The target was a bacterial lumazine-binding protein.

Target sequence: MGAAAQAEDRPRSQQAAKPVYVQEYRAIVEVLNKYNEGCKQAKSSIMKPAFSEQATIFGVDANGKLAGGPIQGLFSAIDKPPFRPSPEARSAIVRIDIAGTAASARIDSNDVSGFSFTDFFNLLKVEGKWTVVSKIYHTHAAP

Starting nanobody, numbered sequentially along the chain: DVQLQASGGGSVQAGGSLRLSCVASQNVSIFLVMGWYRQVPGSQRERVALIIFGRTFYAGSVEGRFTISRDNAKNSIYLQMNNLKPEDSAVYYCRAVFDDDYWGQGTQVTVSS

No measurements were used here, and every structure and outcome was a computed prediction.

The first step changed D to S at position 100, in the binder's CDR3, where D100 had formed a salt bridge with target K80. The edit made the nanobody bind about as well in the prediction, and the starting design remained the incumbent. S100 only grazed target S76, which suggested that the salt bridge was dispensable.

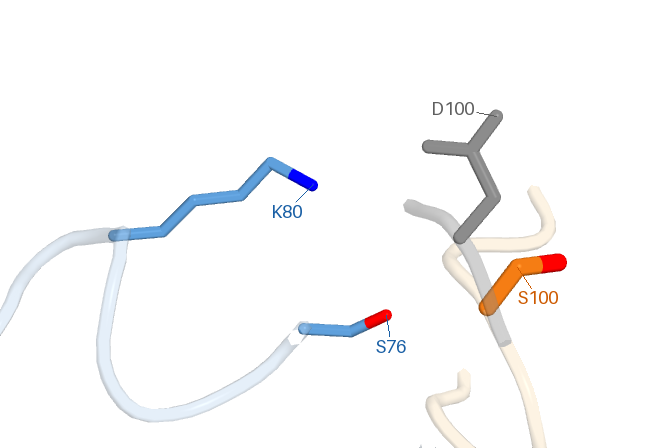
D to S at position 100, with the old side chain gray, the new one orange, and target S76 and K80 blue. The close-ups each come from a single predicted structure, whose polar contacts are dashed; some don't hold up in repeat predictions, and the text doesn't count them.

The next step combined L to A at position 32 (CDR1) with F to Y at position 53 (CDR2). L32 had touched target I57, G73 and Y137, while F53 had nestled among target L74, A77, F83, F117 and Y137. Predicted binding went down sharply, and both edits were discarded. The complex could not be placed reliably. A smaller side chain and an added hydroxyl may have suited this largely nonpolar surface poorly, but their effects were not separated.

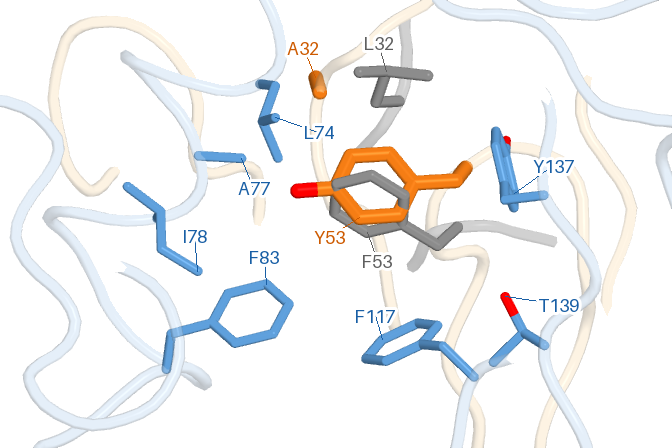
F to Y at position 53 and L to A at position 32, with target L74, F83, F117 and Y137.

V was then changed to I at position 33, in CDR1, where V33 had only brushed target A77. Modelled binding got better, and this design became the incumbent. I33 lay against target A77 and F83, and binder F98 gained contact with target G73. The extra carbon probably filled space beside the hydrophobic patch.

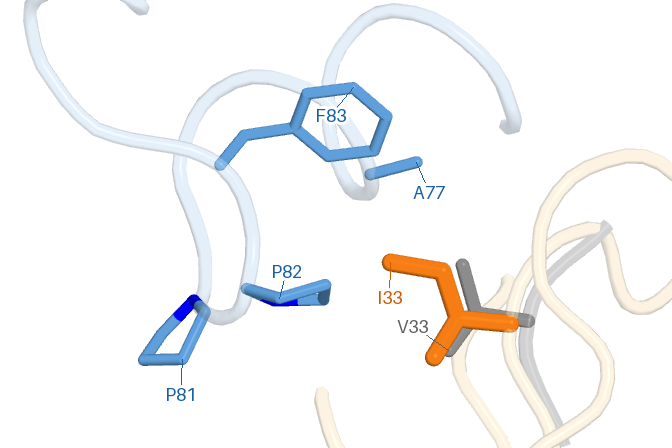
V to I at position 33, with target A77, P82 and F83.

S to Q at position 29, in CDR1, was examined next. S29 had shared a backbone-to-backbone hydrogen bond with target G68. Predicted binding was enhanced, and the edit was carried forward. Q29 kept that bond, added another to the G68 backbone and rested on target L66 and A67. Its length and polar tip apparently suited this strand.

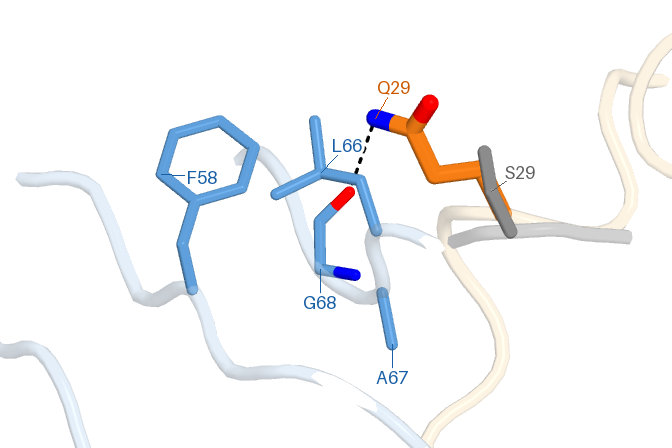
S to Q at position 29, with target L66, A67 and G68.

Two CDR3 edits followed, V to I at position 97 and D to Q at position 100. V97 had leaned on target S76 and K80, which D100 now only skimmed. The pair made little difference to expected binding, and the incumbent stood. I97 kept only the K80 contact and Q100 scarcely reached S76, so neither appeared to find new surface.

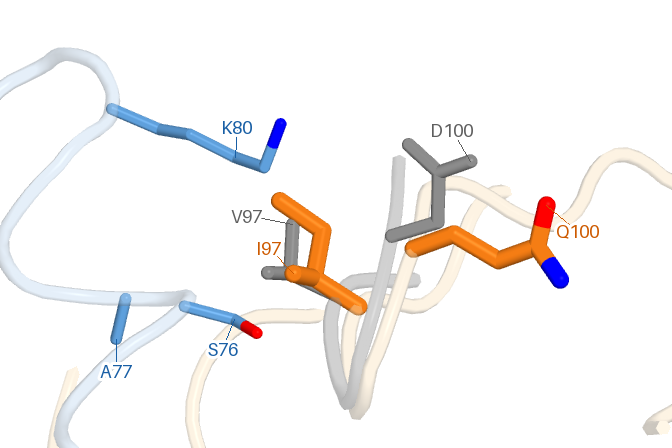
V to I at position 97 and D to Q at position 100, with target S76 and K80.

In CDR2, G was changed to F at position 54. G54 had made only glancing contact with target D61, A62 and Y137. Computed binding went down steeply, so glycine was retained. F54 pressed against target D61, A67 and Y137, but binder Q29 lost its contact with target L66 and its added bond to G68. The ring may have crowded neighbouring interactions.

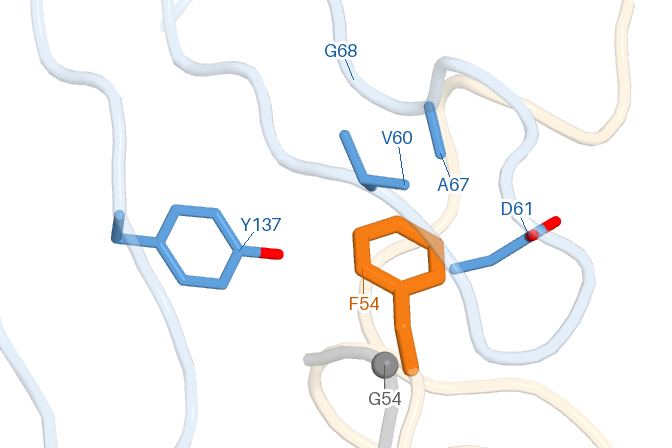
G to F at position 54, with target D61, A67 and Y137.

The following step changed G to P at position 54, the same lightly touching site. Predicted binding got much worse, and the edit was dropped. No dependable binding arrangement emerged, leaving no contacts to interpret. Proline may have prevented a backbone shape that glycine allowed.

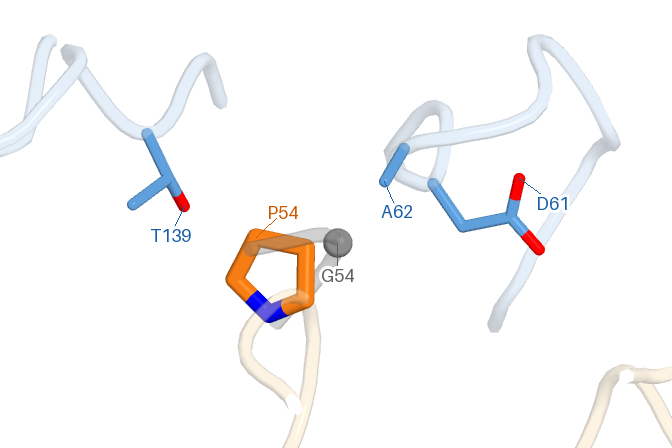
G to P at position 54, with target D61, A62 and T139.

G to D at position 54 was also examined, again beside target D61, A62 and Y137. Modelled binding was diminished, and the incumbent was kept. D54 touched target D61 and hydrogen-bonded to T139, but binder I33 and I52 lost target F83, and binder F53 lost target F117. Repulsion from D61 was possible, although all three replacements pointed to a need for glycine's size or flexibility.

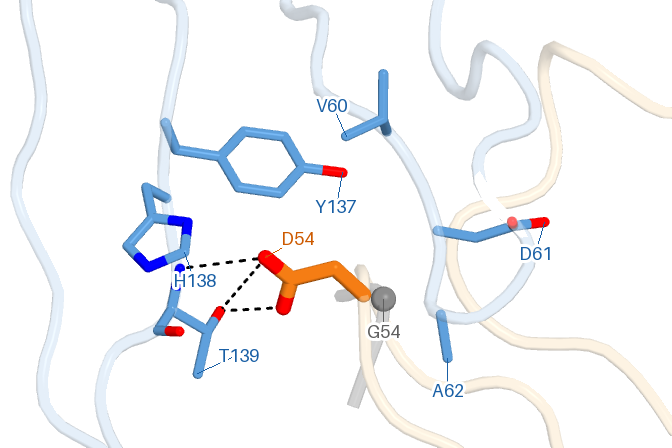
G to D at position 54, with target D61, Y137 and T139.

Next came F to L at position 98, in CDR3. F98 had covered target P70, Q72 and G73, with its backbone bonded to target S76. The edit was predicted to make the nanobody bind worse and was not adopted. L98 preserved the hydrogen bond but none of the packing, presumably because it lacked the ring's breadth.

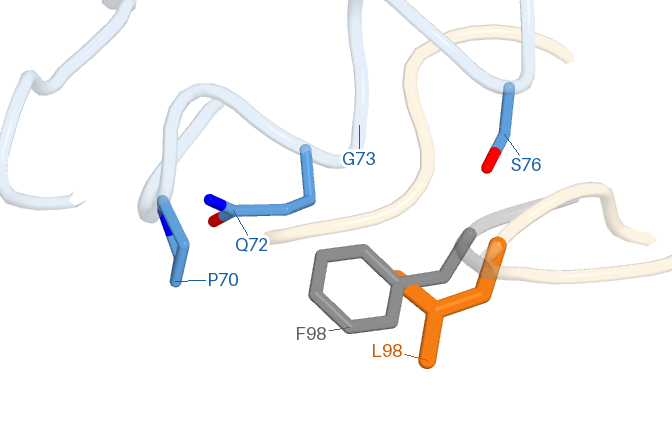
F to L at position 98, with target P70, Q72, G73 and S76.

Q to S at position 29 was then paired with I to T at position 33. Q29 had engaged target L66, A67 and G68, and I33 had met target A77 and F83. Expected binding fell substantially, and neither edit was kept. S29 held only the backbone bond to G68, while T33 hardly reached A77. The loss of both earlier gains in contact was the likely cause.

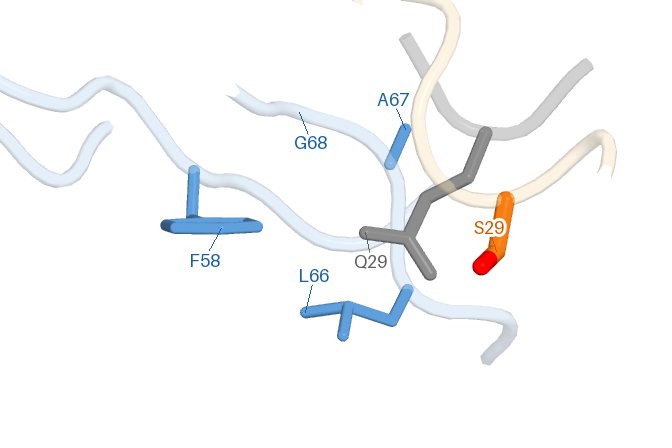
Q to S at position 29, with target L66, A67 and G68.

A CDR2 step changed I to A at position 52 and F to L at position 57. I52 had contacted target P82, F83 and F115, whereas F57 had no stable partner in the incumbent. Predicted binding got better, and both edits were carried forward. A52 retained P82 and F115, and binder L57 and I33 both reached P82. Smaller side chains may have let the binder settle around this proline, though neither edit could be credited alone.

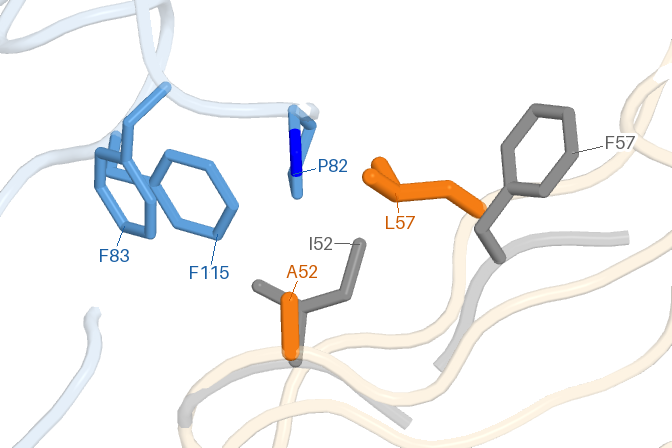
I to A at position 52 and F to L at position 57, with target P82, F83 and F115.

Q to S at position 29 was next examined with L to N at position 57. Q29 had lain along target L66 to G68, and L57 against target P82. Computed binding was greatly diminished, leaving the incumbent in place. S29 kept only its backbone bond, N57 found no lasting contact, and binder R70 and N72 lost contacts with target A67 and L66, respectively. Loosening two separate patches probably accounted for the drop.

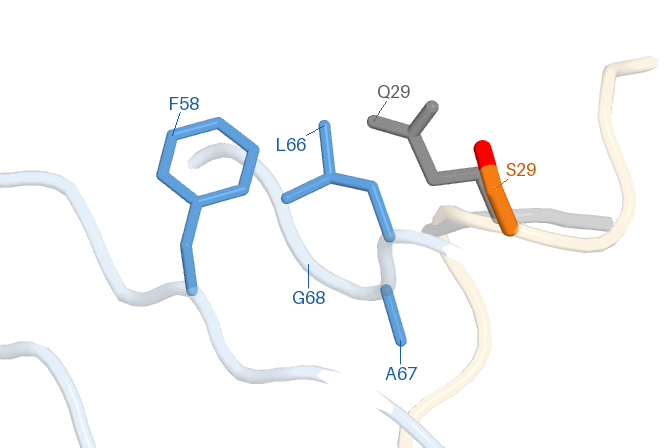
Q to S at position 29, with target F58, L66, A67 and G68.

D was then changed to E at position 99, in CDR3, where the backbone of D99 had bonded to target S76. The edit made the nanobody bind essentially no differently in the model and was not retained. E99 formed the same bond, consistent with an interaction that depended little on side-chain length.

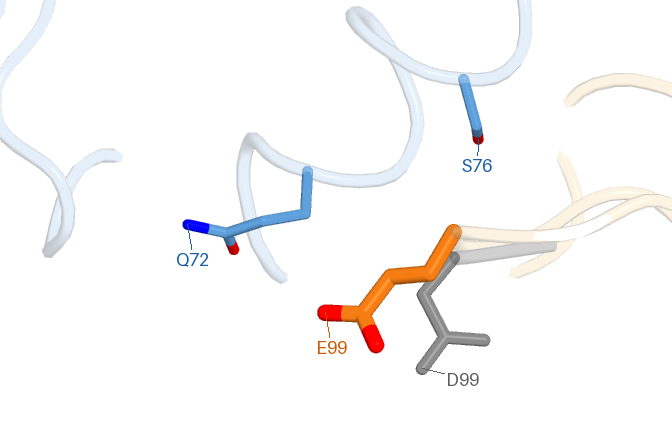
D to E at position 99, with target Q72 and S76.

L to A at position 32 was tried alone, with L32 still against target I57, G73 and Y137. Predicted binding went down, and leucine stayed. Of these, A32 touched only G73, its methyl group apparently too short to reach the two large side chains.

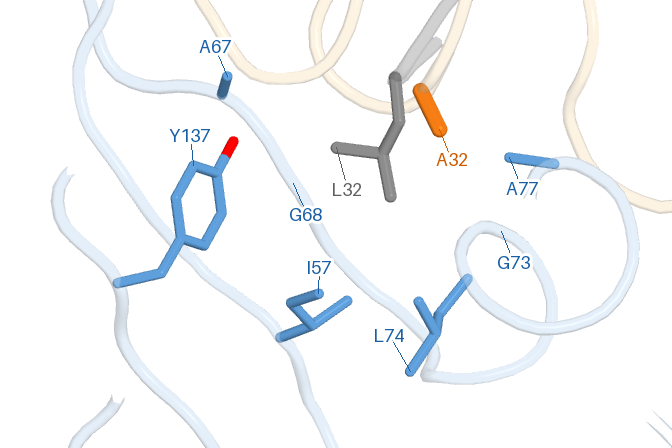
L to A at position 32, with target I57, G73 and Y137.

Another step joined Q to S at position 29 with I to S at position 30. Q29 had contacted target L66, A67 and G68, while I30 had just grazed G68. Modelled binding stayed about where it was, and the incumbent was unchanged. S29 shifted to target K65, S30 took over the backbone bond to G68, and binder L32 also reached G68. This rearrangement may have offset the loss of glutamine.

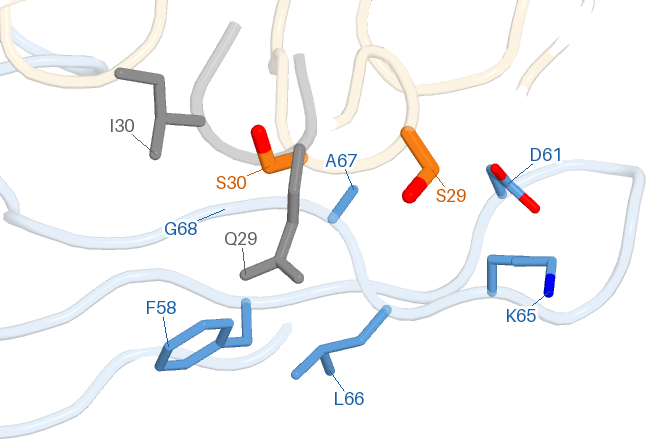
Q to S at position 29 and I to S at position 30, with target K65, L66, A67 and G68.

Q to F at position 29 was then examined, replacing the residue that rested on target L66 and A67 and bonded to G68. Predicted binding was diminished, and glutamine was kept. F29 made only faint contact with these residues. A rigid ring without hydrogen-bonding groups seemed a poor match for the accessible backbone there.

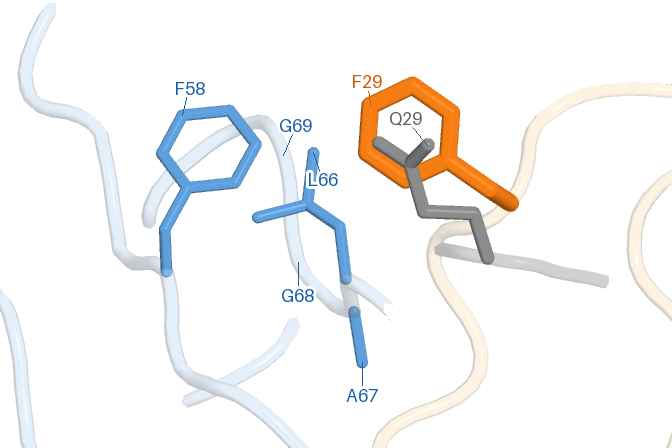
Q to F at position 29, with target L66, A67 and G68.

The best design overall carried S to Q at position 29, V to I at position 33, I to A at position 52 and F to L at position 57. It was predicted to bind far better than the starting nanobody, and its interface was modelled with confidence.

Final sequence: DVQLQASGGGSVQAGGSLRLSCVASQNVQIFLIMGWYRQVPGSQRERVALIAFGRTLYAGSVEGRFTISRDNAKNSIYLQMNNLKPEDSAVYYCRAVFDDDYWGQGTQVTVSS

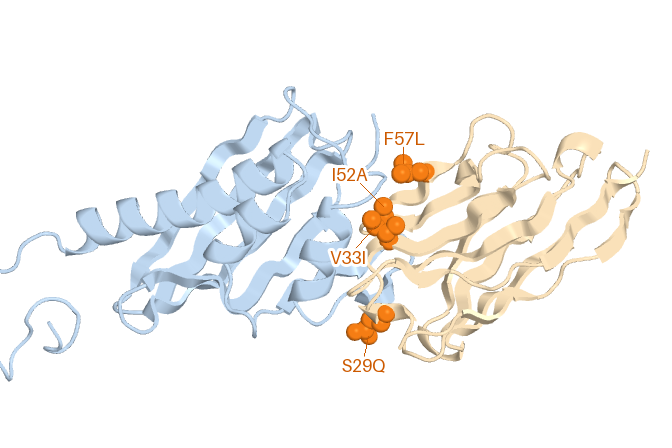
The final complex, with the target pale blue, the binder pale orange and the side chains that differ from the start as orange spheres.

Taken together, the predictions favored close nonpolar coverage of the target surface around A77, P82, F83 and Y137. Binder F53 sat centrally, flanked by L32 and I33, which each outperformed a shorter side chain, while A52 and L57 worked as a pair at target P82. Phenylalanine was preferred to leucine at binder position 98, over target P70 and G73. Along target L66 to G68, the predictions favored a long, polar glutamine at binder position 29, although serines at both 29 and 30 did about as well. Binder R70 paired with target D61, and binder R55 and R95 bonded to the target backbone, but these arginines were never varied.

The edits tried at binder positions 97, 99 and 100 offered no predicted gain. The models argued against replacing binder G54, shortening L32 and placing phenylalanine at position 29. They also disfavored every pair that put a more polar residue at position 33, 53 or 57, although none of those edits was tested alone.